The surface this binder covers, on a murein L,D-transpeptidase catalytic domain family protein from Gammaproteobacteria, is a stretch of strands and loops where aromatic and aliphatic side chains sit alongside a few charged ones.

Target sequence: MIDYGKPSSQKRFWVIDAAKRKVLFASYVSHGKNSGALYARNFSNVVNSHQTSIGIFRAAETYYGKHGYSLRLDGLSKGINDNARRRAIVIHGATYAHPSVIAKTGQLGRSWGCPALPSYLSKKVINTIKNGTYIYAFA

The starting design was a helical minibinder of 79 residues: QSIIERAMEDYRRLRRELSDALDEAARNGELSDRAMRLIDRMREMMHSGEFAALFNAFFGAFKNEEDFLAFIRAGRRAQ

Structure prediction before any mutation:
């Protein structure tokens, strides 16, 4: 679950095991630079908007790309995020998503629309949720 | 209070309460019964047409309650 209604300076990304009733991960997550600064306020499904999409995603396959180990997302919310694969919206690690950036600037670093995680956490999260986990992103 | 305004208020309260419950569960290591109910409510709302209608209302797609209700009914068939 991702709450983009929270400021990027707070943990707003959670991985849940509902059967075990546990939060497996709680983390910061970046939003797209054209969605806002501290807060994501504007969302888009448009190619090259550099904006985050909200809605339901399904985690799909992994690959190694320009951001390293990355997780492809399929958008399941028609008209809201269903261009996610075409837009190459992926979960990946990034140093600009580290909490130390908040201490320096008052906000987390921003992506071009991808949900970026702290680089020390991203691989563990990706390996836990890949191949079919649902992602609920709301604001 | 209009149906749209009430739906948005209910959604904002659900979002806030859910995020608070998830933060508490991360500290405590376990999801409470209340946290599980809030998770289920958010999932149900997002899988329904209600989320799409709220999304469009936030970004100015609806001008009146009739359009909102019509979109909700249409959105449920897309589930």
């Amino acid at each position: 679950m991702i709450d983009y209604g929270k400021p990027s300076s707070q943990k707003r990304f959670w991985v849940i095991d509902a059967a075990k009733r546990k939060v497996l991960f709680a983390s910061y997550v970046s939003h797209g630079k054209n969605s806002g600064a501290l807060y994501a306020r504007n969302f888009s499904n448009v190619v090259n908007s550099h904006q985050t999409s909200i809605g339901i995603f399904r985690a799909a396959e992994t690959y190694y790309g320009k951001h390293g180990y990355s997780l492809r997302l399929d958008g399941l919310s028609k008209g809201i995020n269903d261009n996610a694969r075409r837009r190459a919206i992926v979960i990946h690690g990034a140093t600009y998503a580290h909490p130390s950036v908040i201490a320096k600037t008052g906000q987390l670093g921003r992506s071009w629309g991808c949900p970026a995680l702290p680089s020390y956490l991203s691989k563990k999260v990706i390996n836990t949720i890949k191949n079919g986990t649902y992602i609920y992103a709301f604001a | 209070q209009s149906i749209i305004e009430r739906a948005m208020e209910d959604y904002r309260r659900l979002r806030r309460e859910l995020s608070d419950a998830l933060d508490e569960a991360a500290r405590n290591g376990e999801l409470s019964d209340r946290a599980m109910r809030l998770i289920d409510r958010m999932r149900e709302m997002m899988h329904s047409g209600e989320f799409a209608a709220l999304f469009n209302a936030f970004f100015g797609a609806f001008k009146n309650e009739e359009d909102f209700l019509a979109f909700i009914r249409a959105g449920r068939r897309a589930q």

Its first helix lay across the target's Asp3, Trp14 and Ala139, and the following loop ran beside the target's Arg21. Helix 2 covered target residues Tyr136 and Phe138, and helix 3 reached Phe43, Ile54 and Ile80. All structures and effects on binding here were computed, not measured. Each variant was made from and compared with the current lead, initially the starting design.

The S19F, I39F and M42F variant was predicted to bind far more weakly. Phe19 in helix 1 could not keep serine's hydrogen bond to the target's Asp3, the binder shifted, and its Arg15 lost a salt bridge to that aspartate. All three rings lay against the target's Met1, suggesting crowding, though none can be blamed alone.

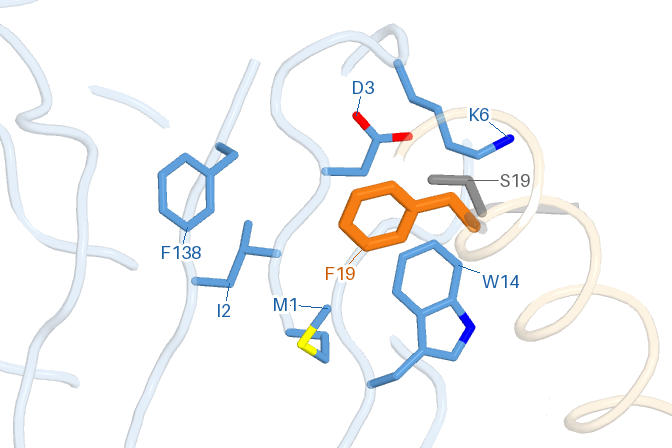
S19F near the target's Met1, Asp3 and Trp14, with the old side chain gray, the new one orange and target residues blue. These views use one predicted model apiece and draw its polar contacts as dashes; the description keeps to bonds found in a majority of the models.

L22F lowered predicted affinity. This helix 1 position still met the target's Met1, Trp14 and Ile16, but the binder's Leu18 and Ile39 came away from Met1, and its Asp23 stopped resting on Trp14. The larger ring may have propped its neighbours off the surface.

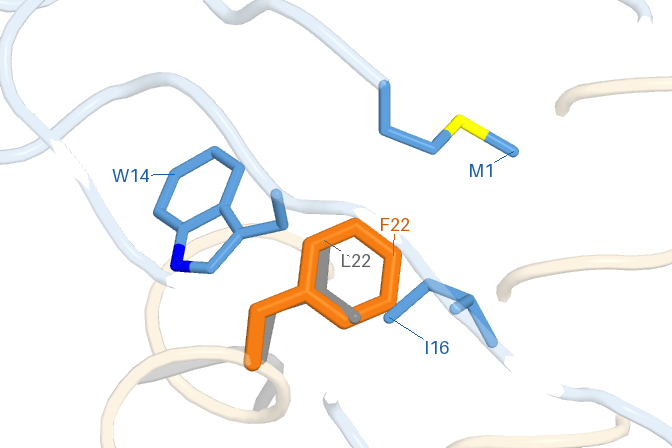
L22F among the target's Met1, Trp14 and Ile16.

With L18V, D23T and E30K, predicted affinity was about the same. In helix 1, Val18 only grazed the target's Met1 and Phe138, and Thr23 gave up a salt bridge to its Lys6 and a hydrogen bond to its Trp14. Binder loop position 30 stayed peripheral. The contacts do not explain why these losses were tolerated.

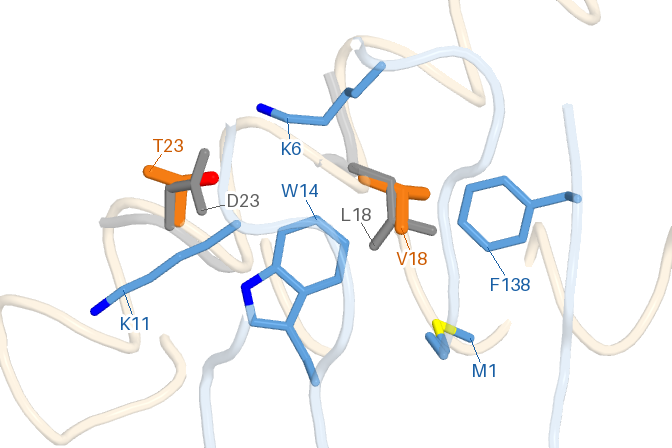
D23T and L18V beside the target's Met1, Lys6, Trp14 and Phe138.

R43L left predicted binding essentially unchanged. Leucine in helix 2 rested against the target's Met1 and Tyr136 as arginine had, suggesting that arginine's hydrocarbon stem supplied the contact.

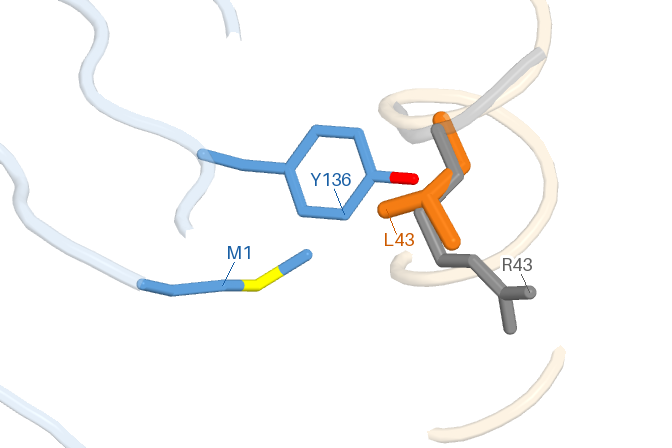
R43L with the target's Met1 and Tyr136.

Reversing the charge with R43E made no real difference to predicted affinity. Glutamate met the same target residues, so charge appeared to matter little here.

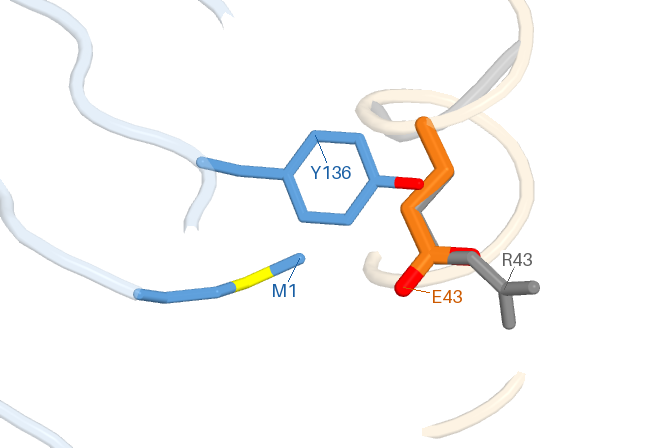
R43E with the target's Met1 and Tyr136.

The D33P variant was predicted to bind about as tightly as the current lead. Proline at the start of helix 2 removed a salt bridge to the target's Arg21, and nearby backbone hydrogen bonds to that arginine's side chain went too. Such polar pairings may add little when water competes for them.

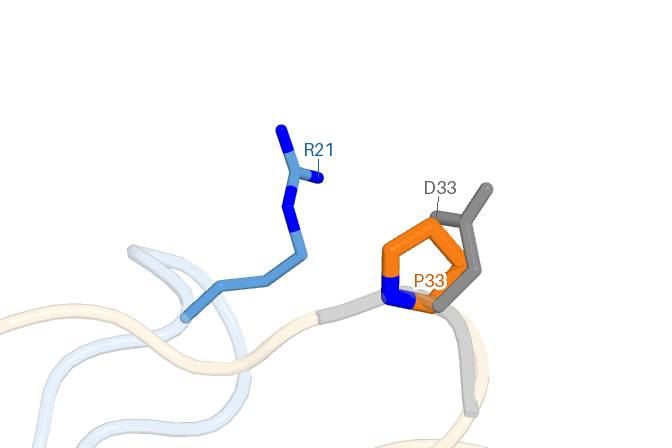
D33P near the target's Arg21.

E30Q with I39S had little effect on predicted binding. Gln30 in the loop settled against the target's Arg21, while the small, polar Ser39 in helix 2 scarcely reached its Met1 and Ile16. Either isoleucine's packing was dispensable or the substitutions offset each other.

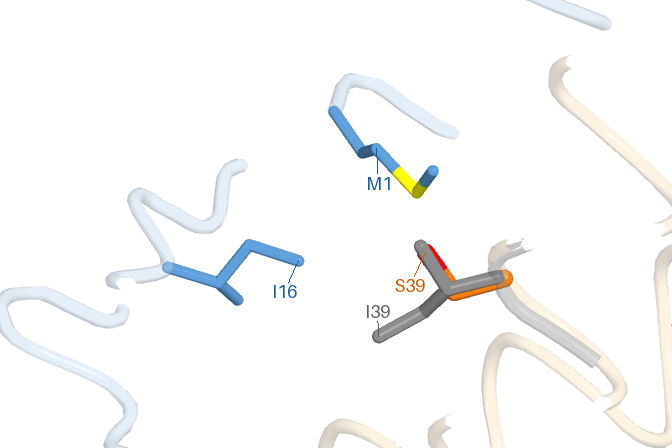
I39S beside the target's Met1 and Ile16.

Together, R15Y and S19H were predicted to impair binding. Both new helix 1 residues hydrogen-bonded to the target's Asp3, but the salt bridge was gone, and binder positions 19 and 23 lost their hold on the target's Trp14. A neutral tyrosine may be a poor replacement for arginine opposite a carboxylate, though histidine could share the blame.

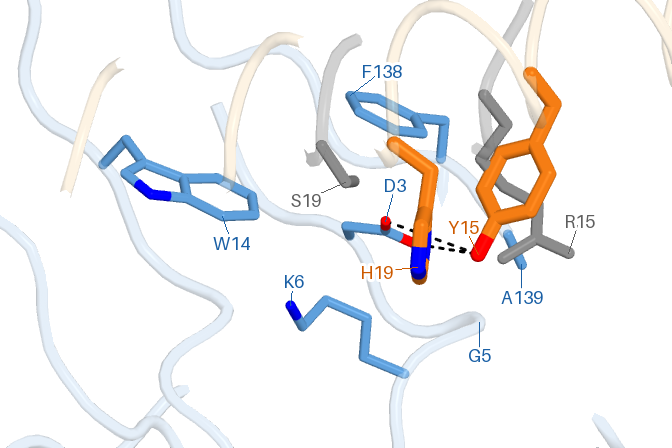
R15Y and S19H near the target's Asp3, Lys6, Trp14 and Phe138.

The R12Q and F55Y variant was predicted to bind more tightly and became the current lead. Gln12 in helix 1 brushed the target's Ala139, where arginine had made no lasting contact. Tyr55 in helix 3 kept phenylalanine's packing against the target's Ile54 and Ile80 while adding a hydroxyl. These modest differences do not clearly explain the gain.

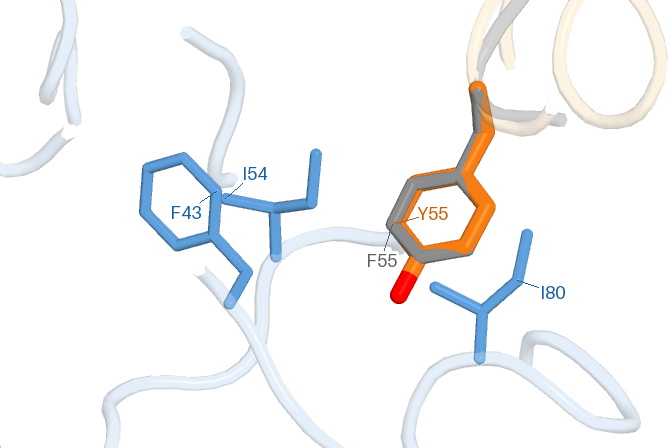
F55Y among the target's Phe43, Ile54 and Ile80.

Predicted affinity was lower with Y11I. The helix 1 tyrosine had leaned on the target's Ala139 and hydrogen-bonded to its backbone, and the shorter, nonpolar isoleucine did neither. The binder's Gln12 and Tyr55 picked up bonds to that backbone, but its Phe51 came away from the target's Ile54, Gly55 and Ile80.

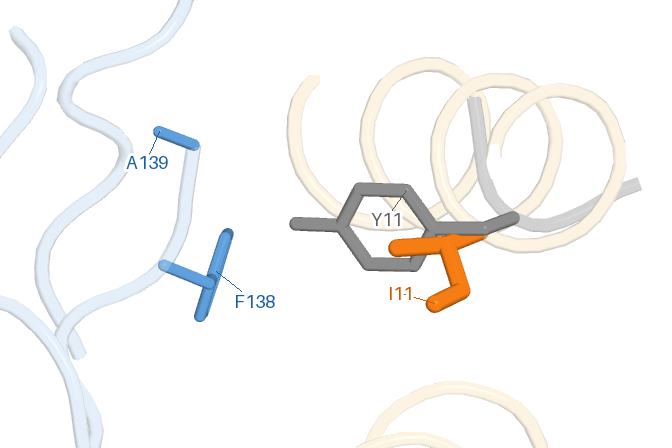
Y11I near the target's Phe138 and Ala139.

Combining Y11V with M36Y was predicted to impair binding. Val11 lost contact with the target's Ala139, while Tyr36 in helix 2 met its Ala18 and Arg21 as methionine had. The binder's Leu31 also slipped off the target's Lys22 and Val23. Losing Tyr11 is a plausible cause given Y11I, but M36Y may have contributed.

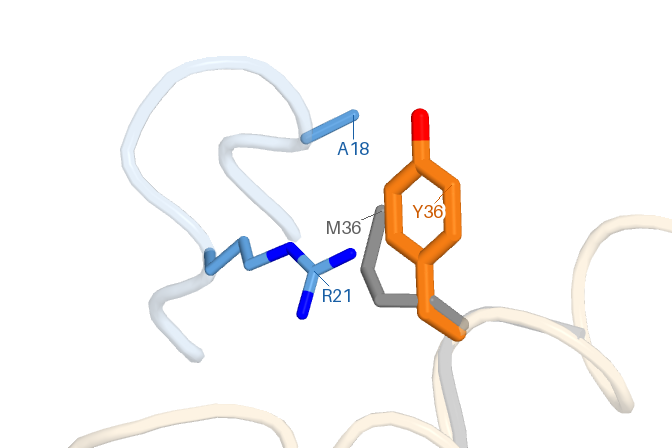
M36Y beside the target's Ala18 and Arg21.

L22I and D23G left predicted affinity about where it was. Ile22 kept the target's Trp14 and Ile16 but let go of its Met1, and Gly23 had no side chain to bond with its Lys6 or Trp14. As with D23T, the aspartate's polar contacts seemed expendable.

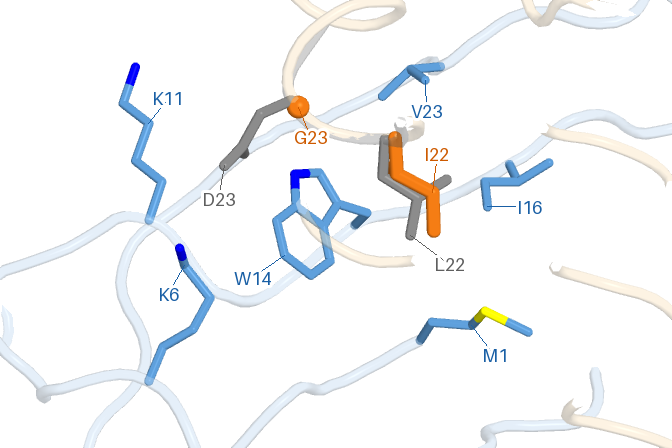
L22I and D23G with the target's Met1, Lys6, Trp14 and Ile16.

A variant carrying S19H and L31W was predicted to bind more weakly. His19 kept the hydrogen bond to the target's Asp3 and pressed against its Lys6, while Trp31 in the loop spread onto its Ile16 and Ala18. The binder's Leu22 lost Ile16 and its Asp23 lost its polar bonds, so the larger side chains may have displaced their neighbours.

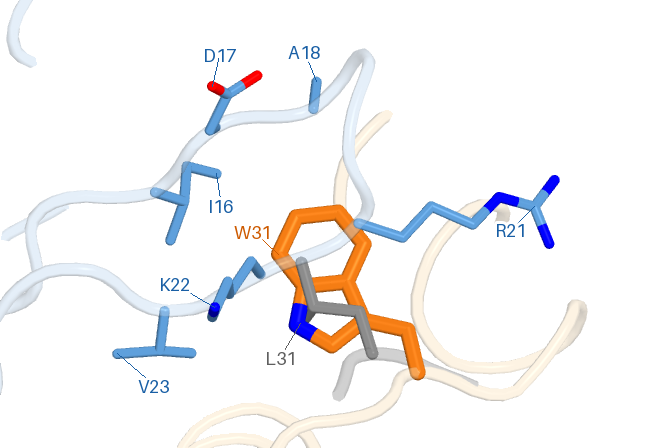
L31W among the target's Ile16, Ala18, Arg21, Lys22 and Val23.

Predicted binding held steady with E30L and F59W. Leu30 only skimmed the target, while Trp59 in helix 3 extended from the target's Phe43 to its Ile54 and Ala139. The broader nonpolar contact brought no evident benefit.

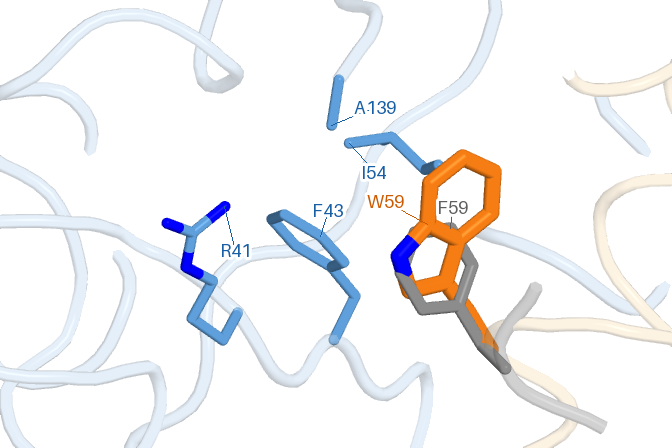
F59W near the target's Phe43, Ile54 and Ala139.

M45L, F59K and E65D were predicted to improve binding, and all were carried into the current lead. Lys59 exchanged ring packing against the target's Phe43 for a hydrogen bond to its backbone, a natural partner for an amino group. Leu45 in helix 2 and Asp65 in helix 4 stayed off the interface, but could have acted through the fold, so lysine cannot take sole credit.

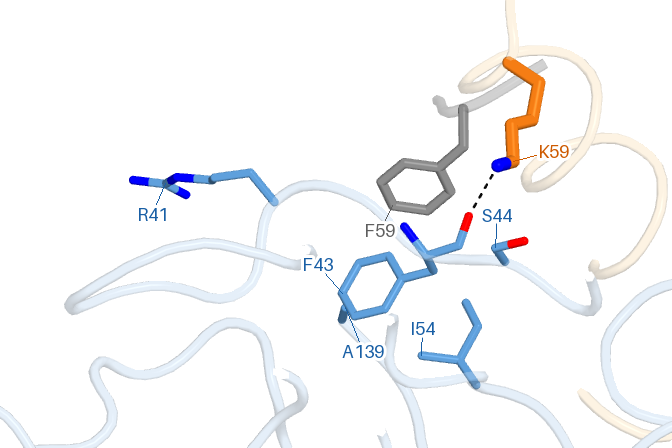
F59K near the target's Arg41, Phe43 and Ser44.

With G49P, predicted affinity was higher, and this variant became the current lead. Neither glycine nor proline at this helix 3 position made lasting contact with the target, although the binder's Gln12 gained a hydrogen bond to the backbone of the target's Ala139. Proline restricts backbone motion and may have steadied the helix, an inference the contacts cannot confirm.

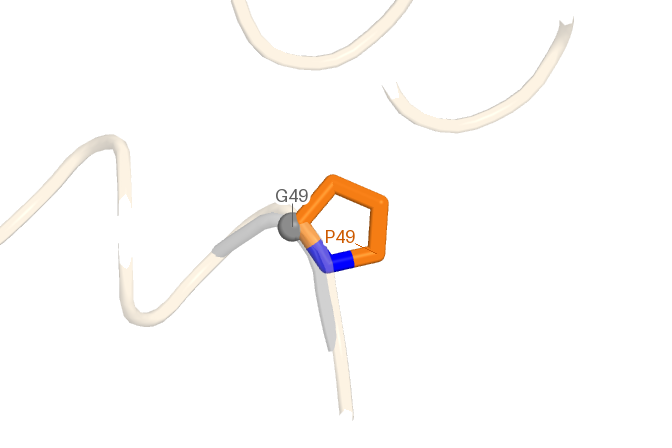
G49P, with no target residue close enough to be drawn.

D23N produced no appreciable change in predicted affinity. Asparagine kept the packing and hydrogen bond with the target's Trp14, and traded the salt bridge to its Lys6 for a hydrogen bond to the backbone of its Lys11. A negative charge again seemed unnecessary here.

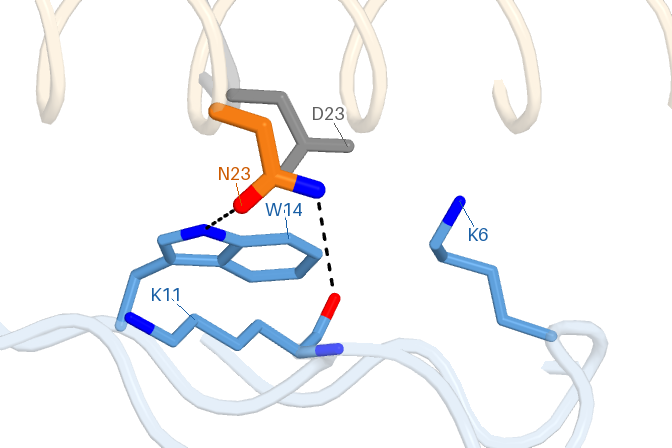
D23N beside the target's Lys6, Lys11 and Trp14.

The D23W, L31Q and D33Q variant was predicted to bind far more weakly. It could not be placed reliably on the target, so its new contacts are unknown. Since Asp23 and Asp33 had each been replaced without evident cost, likelier causes were tryptophan's bulk, a polar glutamine where Leu31 had lain against the target's Arg21, Lys22 and Val23, or the combination.

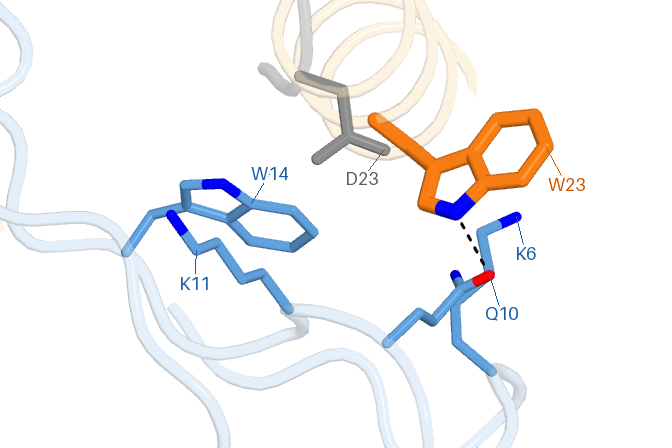
D23W with the target's Lys6, Gln10, Lys11 and Trp14.

The best design overall carried R12Q, M45L, G49P, F55Y, F59K and E65D. Its interface was confidently modelled, and it was predicted to bind far more tightly than the starting design.

Final sequence: QSIIERAMEDYQRLRRELSDALDEAARNGELSDRAMRLIDRMRELMHSPEFAALYNAFKGAFKNDEDFLAFIRAGRRAQ

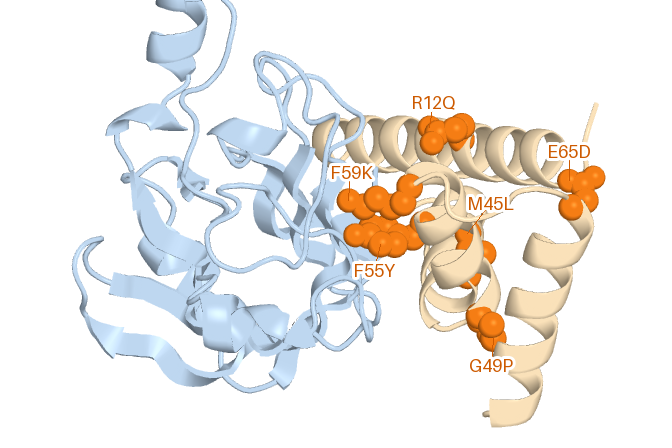
The whole final complex, with the target pale blue, the binder pale orange and side chains that differ from the start as orange spheres.

Against this target, the predictions favor a first helix with well-matched polar groups: Tyr11 reaching the backbone of the target's Ala139, and Arg15 and a small Ser19 facing its Asp3. Of these, only Tyr11 was tested alone. They also favor medium-sized aliphatic residues at binder positions 22 and 31, over the target's Trp14, Ile16 and Val23. In helix 3, the preferred set was proline at 49, tyrosine at 55 and lysine at 59, though the latter two arrived with other substitutions. The binder's Met46 and His47 covered the target's Ile56 and Tyr136 but were never varied.

Binder positions 23, 30, 33 and 43 appeared to need no particular charge. What the predictions discourage is replacing Tyr11 with a short aliphatic residue or adding bulky rings around the target's Met1, Trp14 and Ile16, where larger side chains repeatedly came with lost contacts nearby.